A lone tryptophan marked the loop side of an otherwise largely helical site on the target, the cell division cycle protein 123 homolog from Bdelloidea. The sequence used may represent one domain of that protein. Substitutions were made in a 64-residue minibinder, each time on the best design so far. All structures and binding effects were predicted by computation, and none was measured.

Target sequence: MGQVQSSTRNDSVSKSAAKTDNNNTVTKLYEHQLLKRCEHIHFDVEAWYKILQCQTFYTEFIPISPSIAQAFVNYYQTRYNSKKLLNLNDLELIQSIQYHPKDGNPLNSQALIQLYHQELNRLQAKYLNECDSIEGKANMELIAYCYAQFHCLKVANEFEALNLILTSERIFIDLLRALDCQQVQNNKDINTNNIKLHDWSNNIIIREWNSLLDPSMEFRCFVYQSKLTAISQYNHYCKFYQLQNDLTIQQIKITIIEYWEQNVKPLLDPFKEEYCNYIIDLGLIENKLSNELECIVIELNPFAQSTGASLFDWKTDVNQLTGQLNEIEIRVRSDYLPNIDEYTKFIFEQSQLSTKDNLLLGDDDQEPYFTLLNNIHTQLTS

Starting binder sequence: MKKELLVLIDANEEELFDALKELYDNGAPFEEMEEVFEKYFDVPGVEFKEVKVFGKEIYIFREV

The predicted pose of the binder on its target:
Amino acid sequence: MGQVQSSTRNDSVSKSAAKTDNNNTVTKLYEHQLLKRCEHIHFDVEAWYKILQCQTFYTEFIPISPSIAQAFVNYYQTRYNSKKLLNLNDLELIQSIQYHPKDGNPLNSQALIQLYHQELNRLQAKYLNECDSIEGKANMELIAYCYAQFHCLKVANEFEALNLILTSERIFIDLLRALDCQQVQNNKDINTNNIKLHDWSNNIIIREWNSLLDPSMEFRCFVYQSKLTAISQYNHYCKFYQLQNDLTIQQIKITIIEYWEQNVKPLLDPFKEEYCNYIIDLGLIENKLSNELECIVIELNPFAQSTGASLFDWKTDVNQLTGQLNEIEIRVRSDYLPNIDEYTKFIFEQSQLSTKDNLLLGDDDQEPYFTLLNNIHTQLTS
Amino acid sequence: MKKELLVLIDANEEELFDALKELYDNGAPFEEMEEVFEKYFDVPGVEFKEVKVFGKEIYIFREV
């Protein structure tokens, strides 16, 4: 599967005009944001990819300039945030990106709806008995939505990749943050003595699509002081039918522990100052010939409350997550999400209402990785 | 008419995040959110133009 993800580093440049008292307040907040960024920059894919290259998807990094990043931001604001199209006339830069929306629908609306119905039909055919209750039906609909979101990330050509980038609110926000960080570093009124400044580096990240990866077989793993402590089903709102067998779960647990100990820990331990506490997302792929499960690294995330804990809770499970208990715990959803029929109705209504605006489940793996920016690069160099 | 990103709030600012998320989910006016925010950072006179929530993240925009 291919996904598109933006990443950020900031240029080190100073000098900006002083502003009013309100701008002094804004400057104080910007210093806070720069410090927060420095604490987690080593979890960008660019930072860890070479260390884990043989354990993860083939990945290409397509650098984008601040002006290209600004063009993406301007396009999104004109199309989605302003609700007006009046200033498309100064869009030669947008046309240099050569977005071609021919038969393509906004990915986040019509394509998602079509994929949802396809997945729902497939699930209904496969799991006929699982819709006997209101909650069971709502759970199957939520699984279908989860699969549809996952499949929306697959791109076959540059137009699909560009459409994902131009319509993604997450990418828009990430690029805004990157541009703001660059502006903040250039502001002479900001005290950066205790802040490590970073040159601008932002990439569109395109990862090879693996058709064997199934969203139900993605697991979030917690590593504290270089010890694996906890494992959670990643897509934690869904009760997945194939995860309801205890023997299967124990096989998954053992596979993850052995894979991490043999293939990940040895690669990260030389870099313990950056990578002793982290969350690692793994995909498990079934080899149909051997019936063995194989692991692949999806990404690394900070061991911090800003990273979702999935089926664990940062407040009540702290002893498990920090390894103070003797056993590694694996959790999967064995009961329906509380109020799942109301939640699923809300998601469906948001999807139908958002034929012009898109609202997705807040899930770390929703951003695309396998996308080709070749068309954008070619258009910008011509 | 123009806006810019003022700040990202996530669960690393746990008390602030929880307070703002509750107000946001309940549809509270920006003035209530601004008061909580200003108290937490000990800053005066912040005006929110837009607030967006992505899972464990709150993005706050100001008018330029």

## Design 1: E13->Q/F54->R

Binder E13 lay in a loop and F54 in strand 2. Neither had assignable contacts, because the starting design could not be placed reliably on the target. With E13->Q/F54->R, computed binding went down, and the pair was dropped. Placement remained uncertain, so no contact explained the decline.

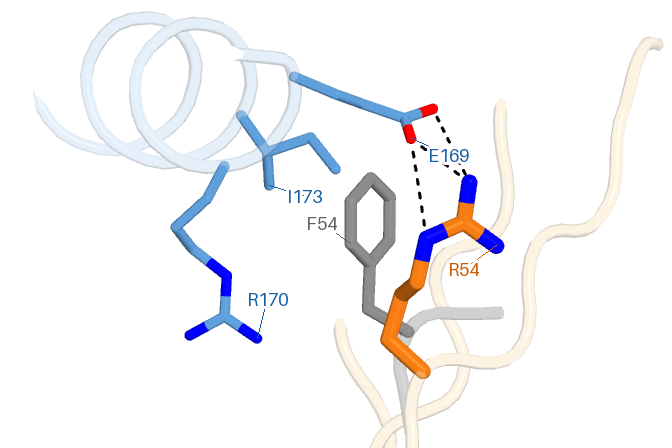
Binder F54->R near target E169, R170 and I173, with the old side chain in gray, the new one in orange and target residues in blue. These views use one predicted model apiece and draw its polar contacts as dashes; the text goes by what most predictions agree on, which may be fewer bonds.

## Design 2: E14->D

E14->D shortened an acidic side chain in binder helix 1 that had no known target partner. Computed binding was essentially unchanged, and the starting design was retained. The variant kept the same charge and still lacked a dependable binding mode.

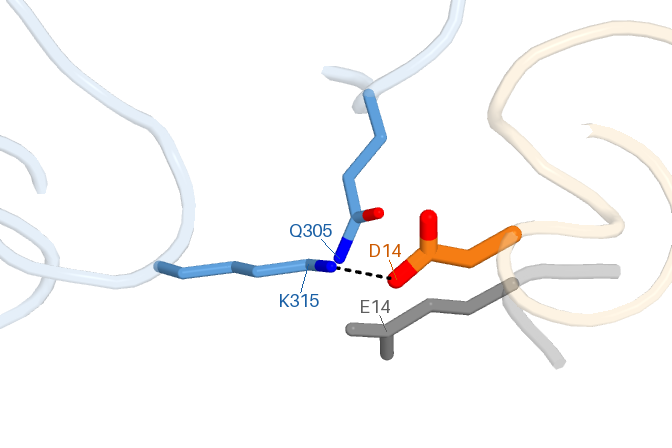
Binder E14->D with target Q305 and K315.

## Design 3: L6->I/N12->D

L6->I/N12->D placed a β-branched residue in binder strand 1 and an acid in the following loop, where neither original residue had defined contacts. By the model, this design was more likely to bind, and it became the best design so far.

A credible complex now emerged. Binder I6 rested against target L176 and R177 and made a backbone hydrogen bond to target D180. Binder D12 hydrogen-bonded to the backbone of target Q305 and S306, and also to the S306 side chain. Isoleucine favors strands, and aspartate readily accepts hydrogen bonds from backbone amides and hydroxyls, so either substitution could have helped.

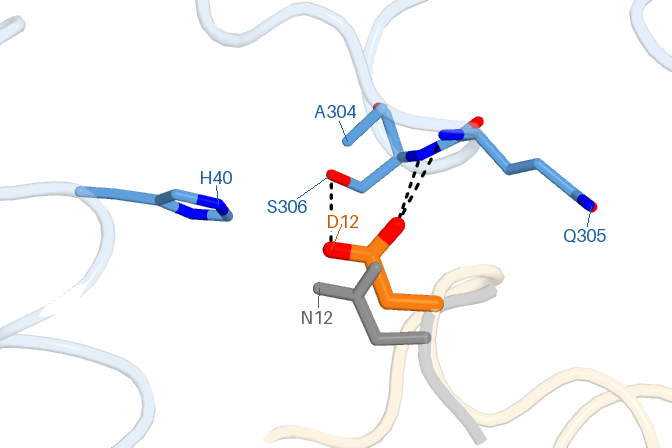
Binder N12->D with target H40, A304, Q305 and S306.

## Design 4: Y24->S/Y59->L

Y24->S/Y59->L replaced two binder tyrosines. Y24, in helix 1, had no persistent target contact, whereas Y59, in strand 3, lay against target I173 and R177. The pair was computed to be unfavorable and was discarded.

The binder could no longer be positioned with confidence. Leucine may have covered the target helix less well than the aromatic ring, or serine may have weakened the binder's own helix.

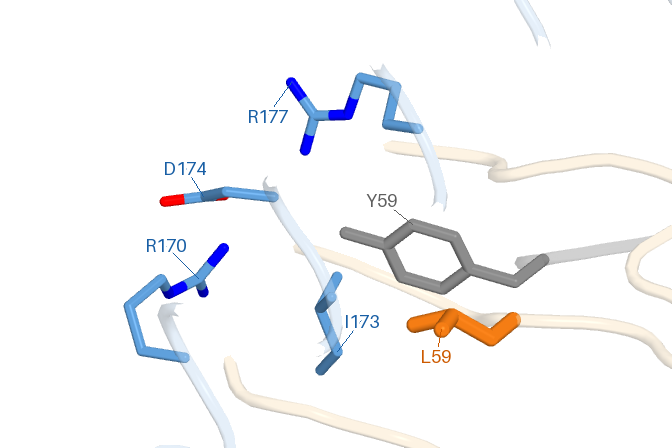
Binder Y59->L with target R170, I173, D174 and R177.

## Design 5: D18->P/F30->Y

D18->P/F30->Y altered both binder helices. D18, in helix 1, had only grazed target K315, and F30, in helix 2, had brushed target S7. Computed binding fell, and neither substitution was kept.

No reliable complex was obtained. Proline lacks the amide hydrogen needed for helical hydrogen bonding and may have disturbed the fold, although an effect of the tyrosine could not be excluded.

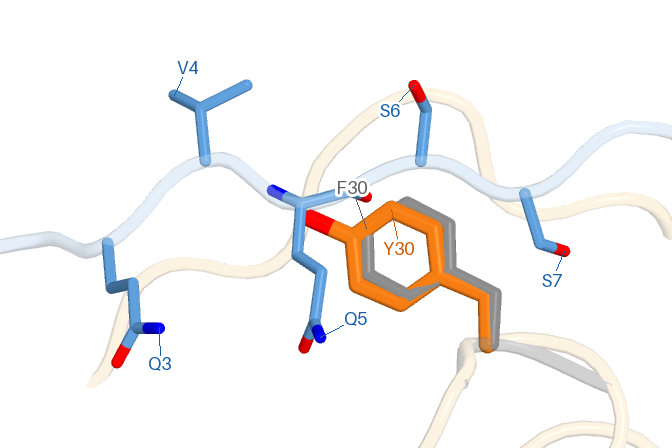
Binder F30->Y, overlaid on the earlier design's pose, with target Q3, V4, Q5, S6 and S7.

## Design 6: R62->L

R62->L removed a positive charge from binder strand 3, where the arginine had leaned on target L29. Computed binding rose sharply, making this the best design so far.

Binder L62 kept that partner as the binder repositioned. Binder K3, V7 and D12 gained packing against target V26, Q33 and S306, respectively, while the backbone hydrogen bond from binder I6 to target D180 was lost. Leucine probably matched the nonpolar surface around target L29 without the cost of partly burying a charge.

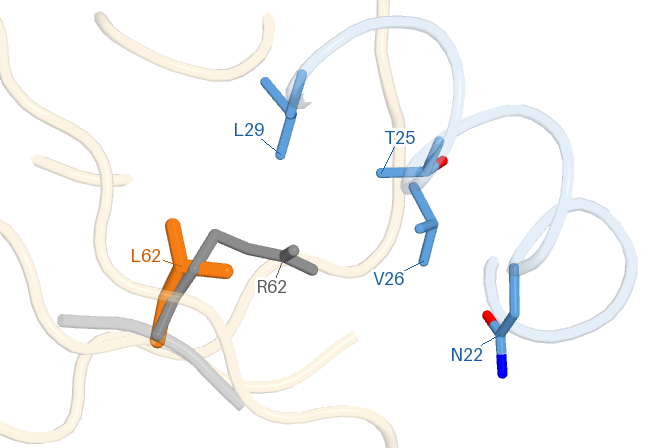
Binder R62->L with target N22, T25, V26 and L29.

## Design 7: K56->N

Binder K56, a loop residue touching target S306 and G308, was changed by K56->N. The model found the variant about as likely to bind, and it was not carried forward. The shorter asparagine reached only target S306, suggesting that the lysine's charge and extra reach contributed little.

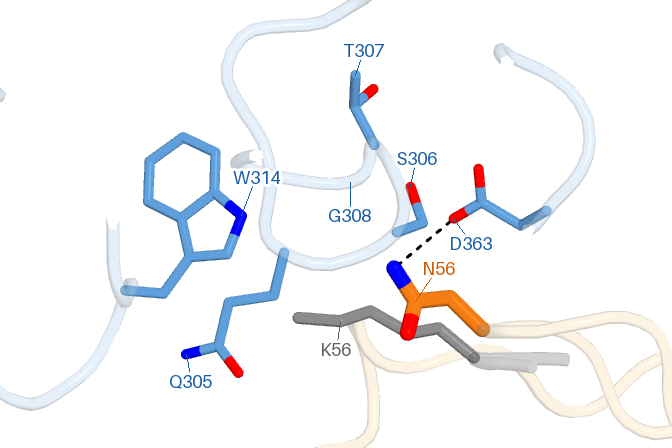
Binder K56->N with target residues including S306, T307, G308 and W314.

## Design 8: F48->I/V64->A

F48->I/V64->A trimmed two binder side chains. F48, in strand 2, made no consistent target contact, and V64, at the end of strand 3, met target N22 and T25. The pair was computed to be roughly neutral and was not adopted.

Binder I48 likewise found no steady partner, and A64 retained only target T25. As the binder moved, its P44 gained a backbone hydrogen bond to target T25, but its D42 lost a salt bridge to target K28 and its Y59 a hydrogen bond to target R170. These changes may have offset one another.

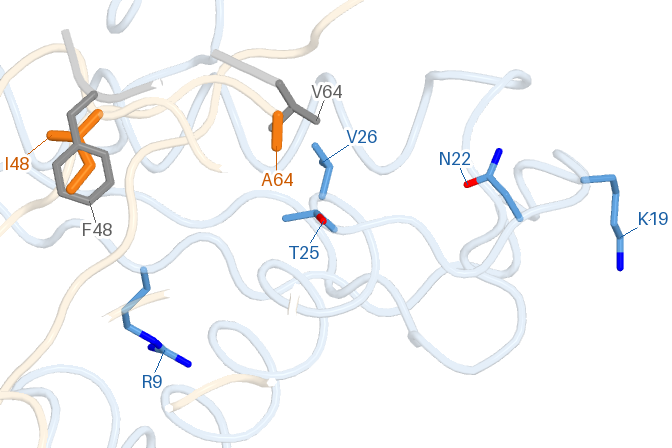
Binder F48->I/V64->A with target R9, K19, N22, T25 and V26.

## Design 9: F41->L

F41->L replaced an aromatic ring in binder helix 2 that had contacted target L29 and H32. The substitution was computed to be favorable and was incorporated into the best design so far.

Binder L41 touched only target H32, but the binder resettled, bringing its V43 against target L29 and giving its P44 a backbone hydrogen bond to target T25. The smaller side chain plausibly let the adjoining loop approach the target helix.

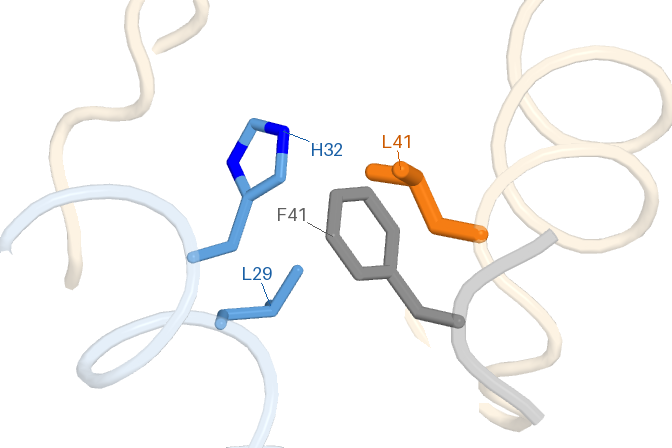
Binder F41->L with target L29 and H32.

## Design 10: L8->T/D12->Q

L8->T/D12->Q changed binder strand 1 and the loop after it. L8 had made a backbone hydrogen bond to target Q33 and packed against target R177, while D12 had hydrogen-bonded to target Q305 and S306. The variant was less likely to bind, by the model, and was set aside.

Binder T8 kept the backbone bond and hydrogen-bonded to target R177. Binder Q12 exchanged its position's former contacts for a hydrogen bond to target H40 and packing against target A304, and binder F61 lost contact with target I173. The new polar contacts apparently did not make up for those surrendered, though neither substitution was tested alone.

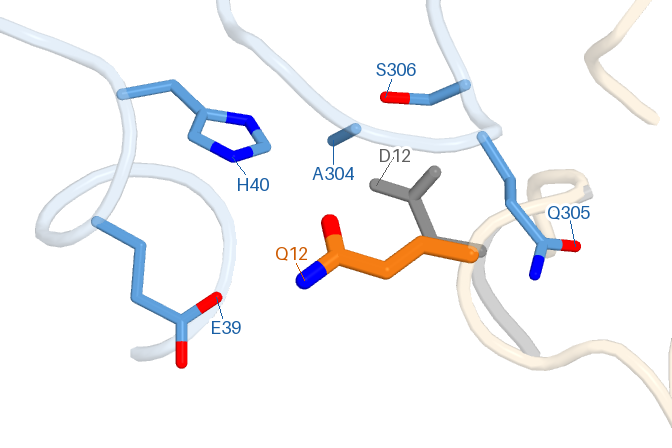
Binder D12->Q with target E39, H40, A304, Q305 and S306.

## Design 11: L5->D

L5->D put an acid in binder strand 1, where leucine had nestled against target V26 and L29. Computed binding dropped steeply, and leucine was retained.

In the shifted complex, binder D5 lay near the like-charged target D180, and binder K3 no longer met target V26. Lost hydrophobic packing and charge repulsion probably both contributed.

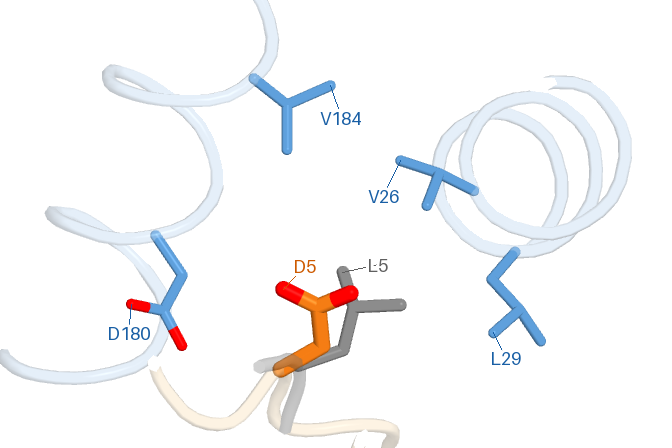
Binder L5->D with target V26, L29, D180 and V184.

## Design 12: P44->Q

P44->Q changed a binder loop residue that made a backbone hydrogen bond to target T25. Computed binding held about level, and proline stayed. Glutamine preserved the same bond, as might be expected for an interaction that did not use the binder's side chain.

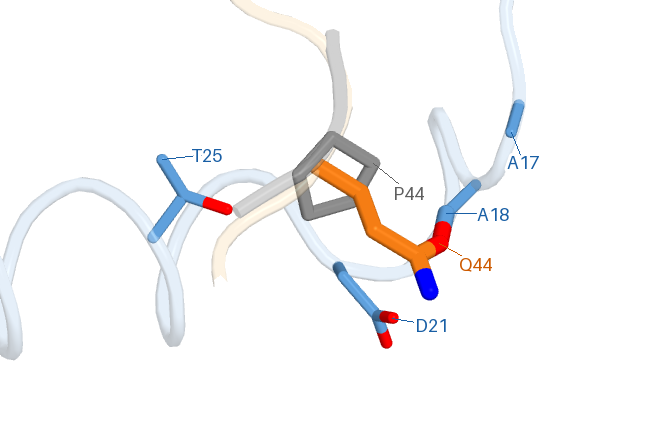
Binder P44->Q with target A17, A18, D21 and T25.

## Design 13: E13->Q

E13->Q, now made alone, neutralized a binder loop residue that had formed a salt bridge with target K36 and had both packed against and hydrogen-bonded to target H32. Computed binding went down, so glutamate was kept.

Binder Q13 retained the hydrogen bond but lost the salt bridge and the packing. Because the two side chains are similar in size, the missing charge was the likeliest cause.

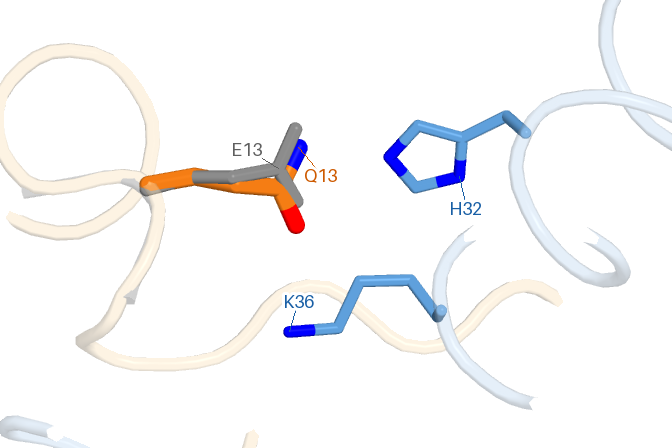
Binder E13->Q with target H32 and K36.

## Design 14: I6->K/D12->E

I6->K/D12->E lengthened two binder side chains. I6, in strand 1, had rested on target L176 and R177, and loop residue D12 had engaged target Q305 and S306. The pair was computed to be strongly unfavorable and was rejected.

Binder K6 touched target Y30 and L176 and formed a salt bridge with target D180, while binder E12 left the target loop to pair with target K36. The binder shifted, and its L5, E14 and L41 gained contacts with target N23, K315 and L29, respectively. Its K3, L5 and V7 lost those with target V26, L29 and Q33. The new salt bridges seemingly could not replace the loop hydrogen bonds and the original seating of strand 1, but each substitution's share remained unknown.

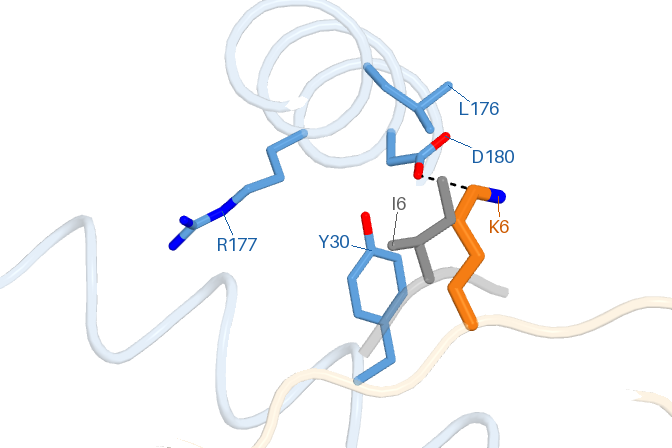
Binder I6->K with target Y30, L176, R177 and D180.

## Final design and target preferences

Design 9 was the best overall, carrying L6->I/N12->D/F41->L/R62->L. By the model, it was far more likely to bind than the starting design, and its interface was predicted with confidence.

Final binder sequence: MKKELIVLIDADEEELFDALKELYDNGAPFEEMEEVFEKYLDVPGVEFKEVKVFGKEIYIFLEV

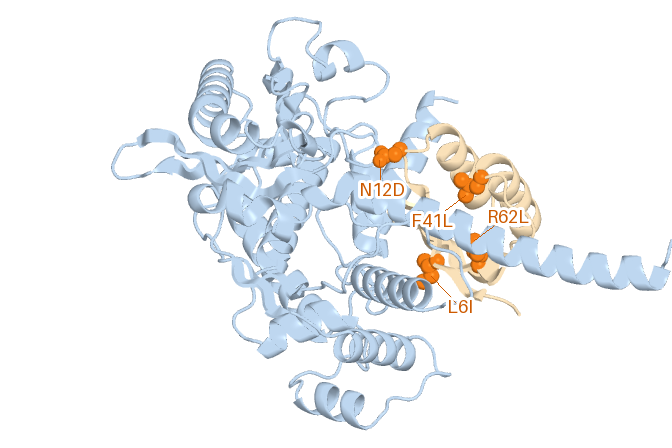
The final complex, with the target in pale blue, the binder in pale orange and the side chains that differ from the start as orange spheres.

The predictions favored nonpolar coverage of the target helix bearing V26, L29 and H32, supplied by binder L5, V7, F37, L41, V43 and L62. Leucine was preferred to aspartate at binder position 5, phenylalanine at 41 and arginine at 62. Binder I6, L8, F54, Y59 and F61 covered a second target helix around I173, L176 and R177, although their individual contributions were not isolated.

Among polar contacts, the predictions favored an acid at binder position 13, facing target K36. They also appeared to favor the short aspartate at binder position 12, against target Q305 and S306, though that evidence came only from paired substitutions. Binder positions 44, 48, 56 and 64 tolerated the replacements tried. The model argued against charge on the nonpolar patch and, less certainly, against longer side chains at binder position 12, proline in helix 1 and trading established packing for new polar contacts.